# Fitting a nanobody to a Tessaracoccus aldolase

An aspartate sits on a helix of this aldolase from Tessaracoccus, with a leucine just before it and another aspartate just after. It sums up the surrounding site, where acidic and greasy side chains lie close together. The candidate binder is a 125-residue nanobody.

Target sequence: MMVPMPTASAPSGLIVCLDDVTLDDLIGAVEVMVQEGLRTFSLPARHEEVDDIVAIFGARATFGVHGPVSAADVEWLRPWAAFILADVADEDLVHAAADAQVPVWVQAMTPGEVRSALSAGVAGAMLYPADVVGHVMAERLRTLGLAEHVIPRGGIGAFSATEWLKAGAPAACVDSTLLGDALRGGDLGMLRDRCGSFVKVNNDAADRAAKA

Starting nanobody: QVQLVESGGGVVQTGDSLMLSCTVSGHTLPILRSGWFRQTPRKQREFVAAIFWKTDITIYGNSVKGRFTVSRDNAKNMVYLRMNSLKPEDTAVYFCAVAVSRSSSRYGLSKFEYWGQGTQVTVSS

Every structure and binding effect described here is predicted by computer, and none is measured in a laboratory. At each step, a script makes substitutions in the template, meaning the best design so far. Residues are numbered sequentially along each chain, not by an antibody scheme, and CDR1, CDR2 and CDR3 are the nanobody's variable loops.

Step 1. The binder's Ser101, in CDR3, has no assignable contacts, because the starting design cannot be placed reliably on the target. Imagine a version that differs only by p.Ser101Leu. How would its affinity compare? Result: Predicted affinity is lower, and the template stays. The leucine variant has no reliable placement either, so contacts cannot explain the drop.

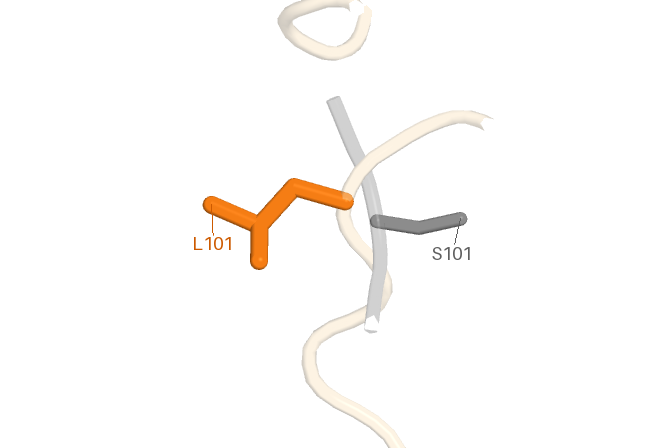
Close-up of p.Ser101Leu, with no target residue near enough to draw; in the close-ups, old side chains are gray, new ones orange and target residues blue. The close-ups each come from a single predicted structure, whose polar contacts are dashed; the discussion ignores those that don't recur across predictions.

Step 2. Next along CDR3 is Arg102, whose partners are equally unknown. Is p.Arg102Pro likely to hurt the interaction? Result: No, predicted binding stays about the same, and the template is kept. Removing a charge and stiffening the backbone leaves the nanobody's position unresolved.

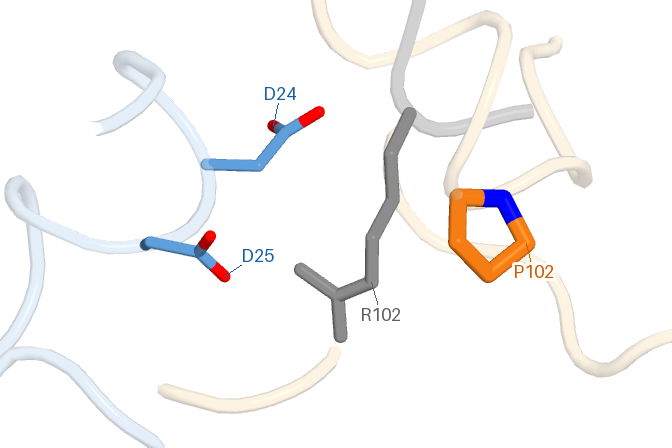
The p.Arg102Pro substitution, shown with target Asp24 and Asp25.

Step 3. In CDR2, Thr55 likewise has no defined partner. Would p.Thr55Ser make the binder better? Result: Probably, yes. Predicted binding improves greatly, and this variant becomes the template. The nanobody now has a definite placement, with its Ser55 brushing target Ile27 and Gly28. Serine keeps threonine's hydroxyl but lacks its methyl group. A glycine lets a partner come very close to a helix, so the smaller side chain may allow a closer approach, or it may ease the CDR2 turn into a suitable shape.

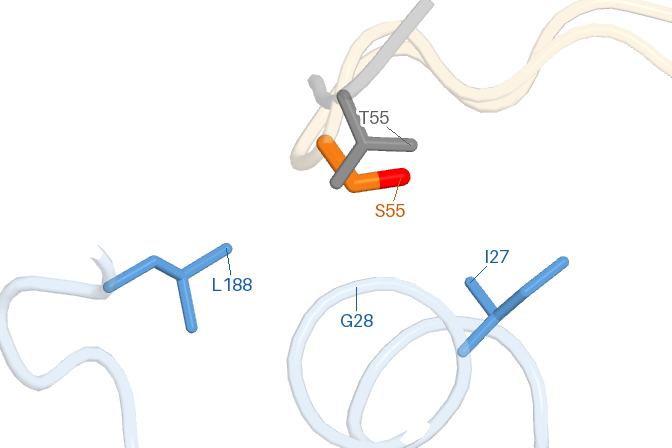
The p.Thr55Ser substitution, shown with target Ile27, Gly28 and Leu188.

Step 4. Leu32 in CDR1 grazes target Asp24, while Ser110 in CDR3 grazes target Asp52. Does combining p.Leu32Lys and p.Ser110Arg raise, lower or preserve binding? Result: It lowers predicted binding sharply, and neither is kept. The model can no longer place the nanobody with confidence. Positive charges near acids look attractive, but these long side chains may not fit, or the leucine may support its loop. Either substitution could be responsible.

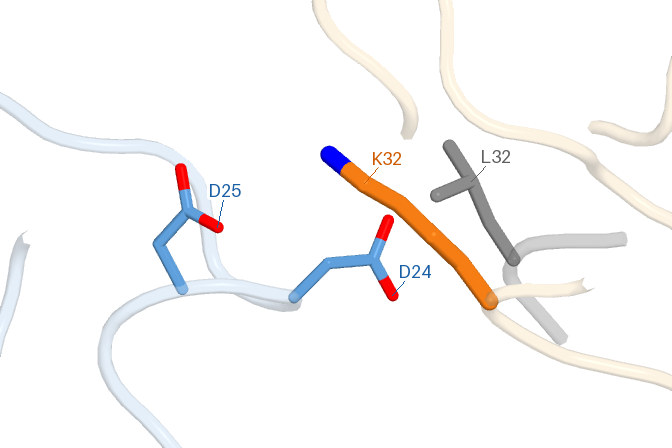
The p.Leu32Lys substitution, shown with target Asp24 and Asp25.

Step 5. Lys54 in CDR2 forms a salt bridge, a pairing of opposite charges, with target Asp25. Should we expect p.Lys54Arg to leave binding intact or change it? Result: The prediction changes for the worse, so the template keeps lysine. Arginine makes the same salt bridge, which leaves the decline unexplained by contacts.

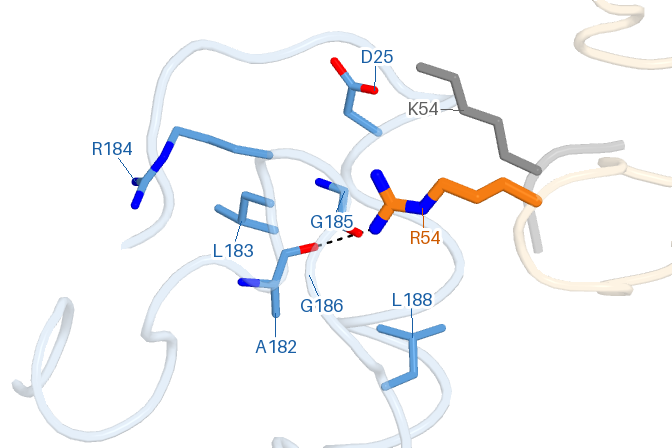
The p.Lys54Arg substitution, shown with target Asp25, Ala182 through Gly186, and Leu188.

Step 6. In CDR3, Ser101 has no lasting contact with the target, and Tyr107 lightly meets target Asp24 and Glu49. Is binding worse or better with p.Ser101Glu and p.Tyr107Leu? Result: Neither; computed binding is about the same, and the template stands. The binder's Glu101 finds no steady partner, and its Leu107 keeps only a faint contact with target Glu49. This template seems to depend little on either original side chain.

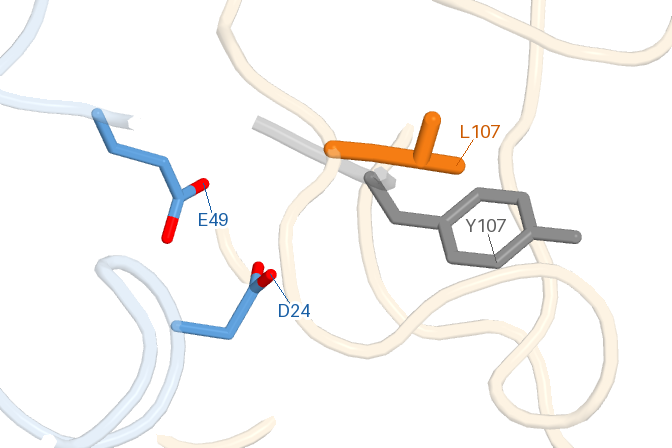
The p.Tyr107Leu substitution, shown with target Asp24 and Glu49.

Step 7. Arg33 in CDR1 makes a salt bridge with target Asp24, and Ser104 in CDR3 skims target Thr22. How would affinity compare in a version carrying p.Arg33Leu and p.Ser104Thr? Result: Predicted affinity is far lower, and the pair is dropped. No dependable binding geometry remains. Leucine cannot pair with an aspartate, which makes the lost bridge a plausible cause, although the threonine may contribute.

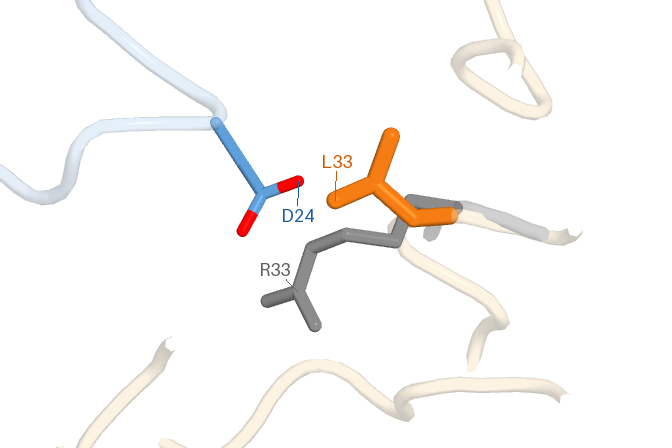
The p.Arg33Leu substitution, overlaid on the template's pose beside target Asp24.

Step 8. Phe52 in CDR2 rests against target Leu23, Asp24 and Ile27, while Ser105 in CDR3 hydrogen-bonds to target Glu48. Are p.Phe52Tyr and p.Ser105Gly likely to hurt the interaction? Result: Yes, the predicted damage is large, and the template stays. The nanobody's placement becomes uncertain. Tyrosine may push a hydroxyl into a snug, largely greasy patch, while glycine gives up a hydroxyl and may loosen CDR3. These effects cannot be separated here.

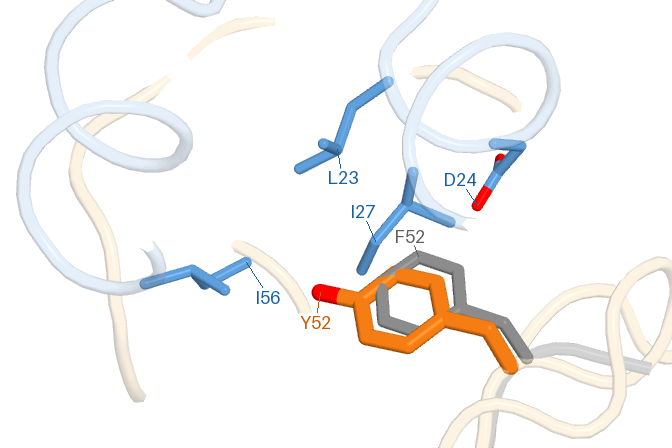
The p.Phe52Tyr substitution, shown with target Leu23, Asp24, Ile27 and Ile56.

Step 9. The binder's Leu32 just reaches target Asp24, at the Leu23, Asp24 and Ile27 patch covered by the binder's Phe52. Would p.Leu32Trp with p.Phe52Ile make the binder better? Result: Probably not; modelled binding is much worse, and both are discarded. The complex has no trustworthy arrangement. Tryptophan may be too bulky, branched isoleucine may be a poor replacement for a flat ring, or both.

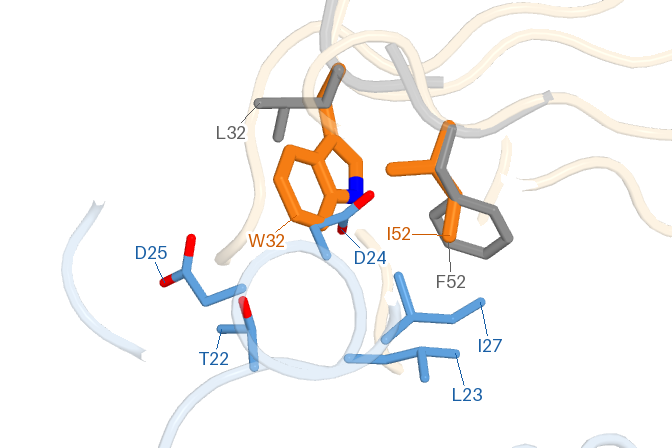
The p.Leu32Trp and p.Phe52Ile substitutions, overlaid on the template's pose with target Thr22 through Asp25 and Ile27.

Step 10. Ile57 in CDR2 lies against target Ile27 and Glu31, whereas Arg102 in CDR3 has no regular partner. Do p.Ile57Val and p.Arg102Ser raise, lower or preserve binding? Result: They raise predicted binding, and both enter the template. The binder's Val57 meets the same target residues with a shorter side chain, and its Ser102 remains unengaged. The contacts reveal neither why the pair helps nor which substitution matters.

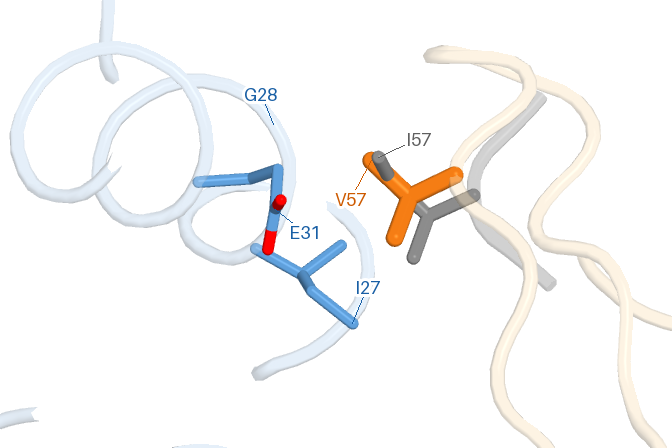
The p.Ile57Val substitution, shown with target Ile27, Gly28 and Glu31.

Step 11. The binder's Arg33 still pairs with target Asp24, and its Phe52 still covers target Leu23, Asp24 and Ile27. Should p.Arg33Gly and p.Phe52Pro leave binding intact or change it? Result: They change predicted binding greatly for the worse and are rejected. The model finds no convincing placement. Losing both the charge and the ring probably undoes the grip on this helix, and proline may also distort the binder's backbone.

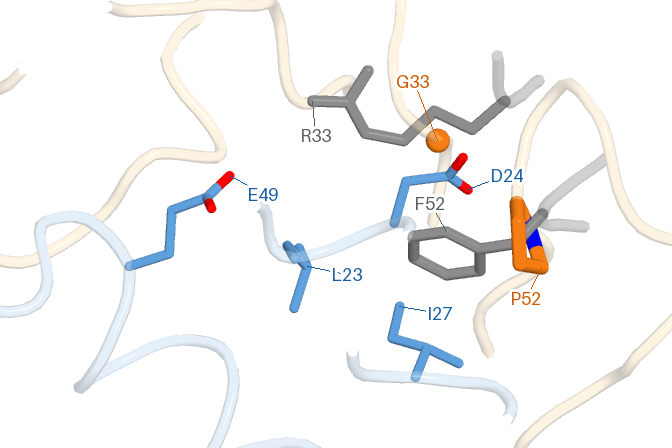
The p.Arg33Gly and p.Phe52Pro substitutions, shown with target Leu23, Asp24, Ile27 and Glu49.

Step 12. Tyr107 in CDR3 now makes glancing contact with target Glu49 and Asp52. Is binding worse or better with p.Tyr107Leu alone? Result: Neither; the prediction is roughly unchanged, and the template keeps tyrosine. Leucine still brushes target Glu49, suggesting that the aromatic ring adds little in this design.

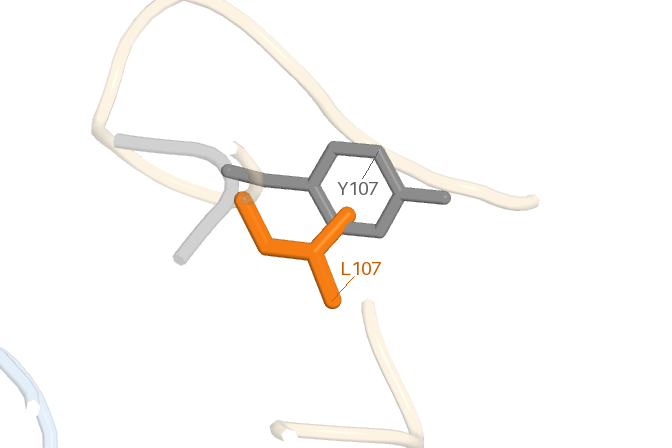
The p.Tyr107Leu substitution, with no target residue near enough to draw.

Step 13. Lys54 in CDR2 bridges to target Asp25, and Lys111 in CDR3 has no persistent target contact. Picture the template with p.Lys54Arg and p.Lys111Asp. How would its affinity compare? Result: Predicted affinity is higher, and this becomes the template. The binder's Arg54 keeps the bridge, and its Asp111 has no steady target partner. Elsewhere, the binder's Arg106 gains a salt bridge with target Glu49. Since p.Lys54Arg alone does worse in step 5, the charge reversal may be helping by rearranging CDR3. It is never tested alone, however, and the template has changed since that step, so the credit belongs to the pair.

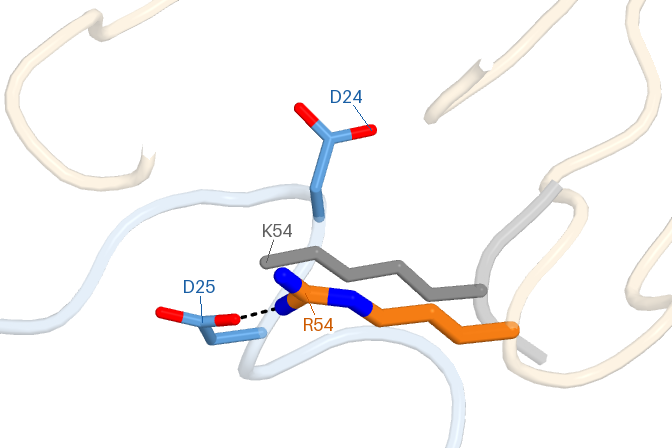
The p.Lys54Arg substitution, shown with target Asp24 and Asp25.

Step 14. In this template, the binder's Tyr107 skims target Leu23, Asp24 and Glu49. Is p.Tyr107Leu likely to hurt the interaction? Result: Yes, predicted binding suffers badly, and tyrosine stays. The variant has no reliable placement, although the same substitution is neutral in step 12. Light contacts alone do not explain this. Perhaps the substitutions from step 13 favor a CDR3 arrangement that needs the ring for support.

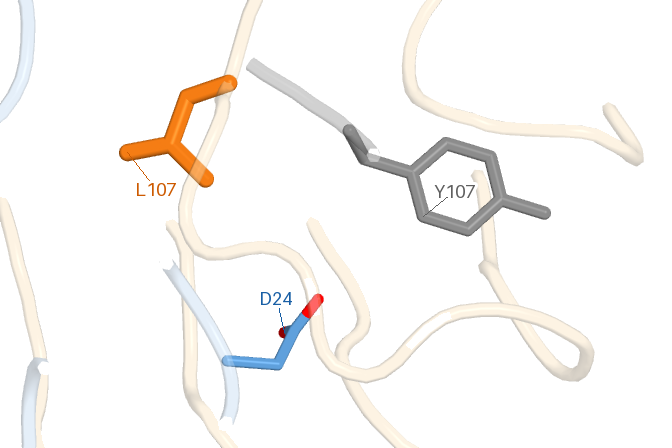
The p.Tyr107Leu substitution, overlaid on the template's pose beside target Asp24.

Step 15. Neither Ser34 in CDR1 nor Val100 in CDR3 consistently touches the target. Would p.Ser34Ala and p.Val100Leu make the binder better? Result: Probably not; computed binding is far worse, and the template is unchanged. The new side chains also lack steady target contacts, yet the interface erodes elsewhere. The binder's Arg54 and Arg106 lose their salt bridges to target Asp25 and Glu49, respectively, and its Leu109 comes away from target Ile56. One or both substituted positions probably help hold the loops in shape.

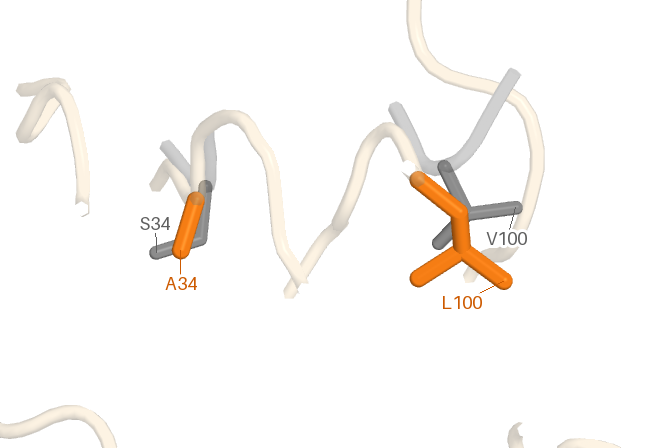
The p.Ser34Ala and p.Val100Leu substitutions, with no target residue near enough to draw.

Step 16. The binder's Ser101 has no stable target partner, while its Tyr107 grazes target Leu23, Asp24 and Glu49. Do p.Ser101Glu and p.Tyr107Leu raise, lower or preserve binding on this template? Result: They lower predicted binding steeply and are not kept. The nanobody's position is again unresolved, though the same pair is neutral in step 6. Step 14 suggests that replacing the tyrosine is enough to cause this, leaving the glutamate's role unknown.

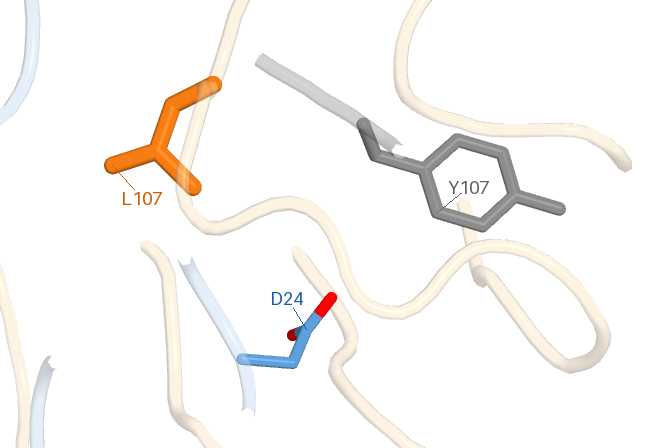
The p.Tyr107Leu substitution, superimposed on the template's pose with target Asp24.

The best design overall comes from step 13 and carries p.Lys54Arg, p.Thr55Ser, p.Ile57Val, p.Arg102Ser and p.Lys111Asp. It is predicted to bind far better than the starting nanobody, with a confidently modelled interface.

Final nanobody: QVQLVESGGGVVQTGDSLMLSCTVSGHTLPILRSGWFRQTPRKQREFVAAIFWRSDVTIYGNSVKGRFTVSRDNAKNMVYLRMNSLKPEDTAVYFCAVAVSSSSSRYGLSDFEYWGQGTQVTVSS

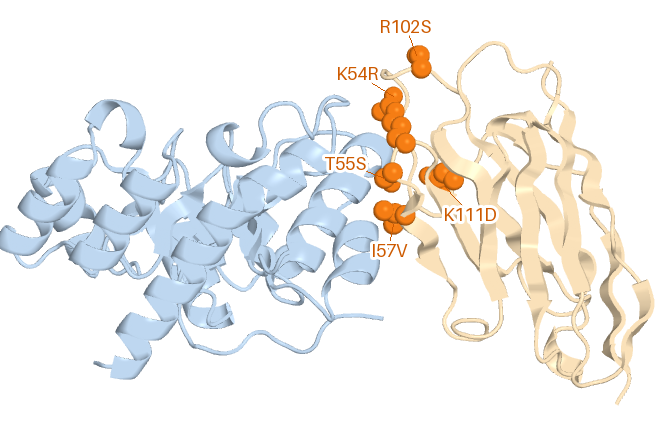
The whole final complex, with the target in pale blue, the binder in pale orange and the side chains that differ from the start as orange spheres.

For this target, the predictions favor hydrophobic packing alongside well-placed positive charges. The binder's Phe52 covers target Leu23, Asp24 and Ile27, and its Leu32 rests on target Asp24. Other aliphatic side chains extend the patch: binder Val57 meets target Ile27 and Glu31, and binder Ile59 meets target Ile27 and Ile56. The binder's Leu109 lies against target Asp52 and Ile56, and its backbone hydrogen-bonds to that aspartate.

The acids are matched by arginines. Binder Arg33 pairs with target Asp24, and binder Arg54 with target Asp25, a bridge that lysine can also make. Binder Arg106 bridges to target Asp20 and Glu49, hydrogen-bonds to the backbone of target Val21, and nestles against target Thr22, Glu48 and Glu49.

The predictions also favor a small serine at binder position 55, the clearest gain from a single substitution, and tyrosine at 107 in the final design. They disfavor every tested variant that replaces the binder's Leu32, Arg33 or Phe52, though each of those carries a second substitution. They also argue against changing the binder's Ser34 and Val100 together, adding positive charge merely because an acid is near, and assuming that a substitution tolerated in one template is safe in the next.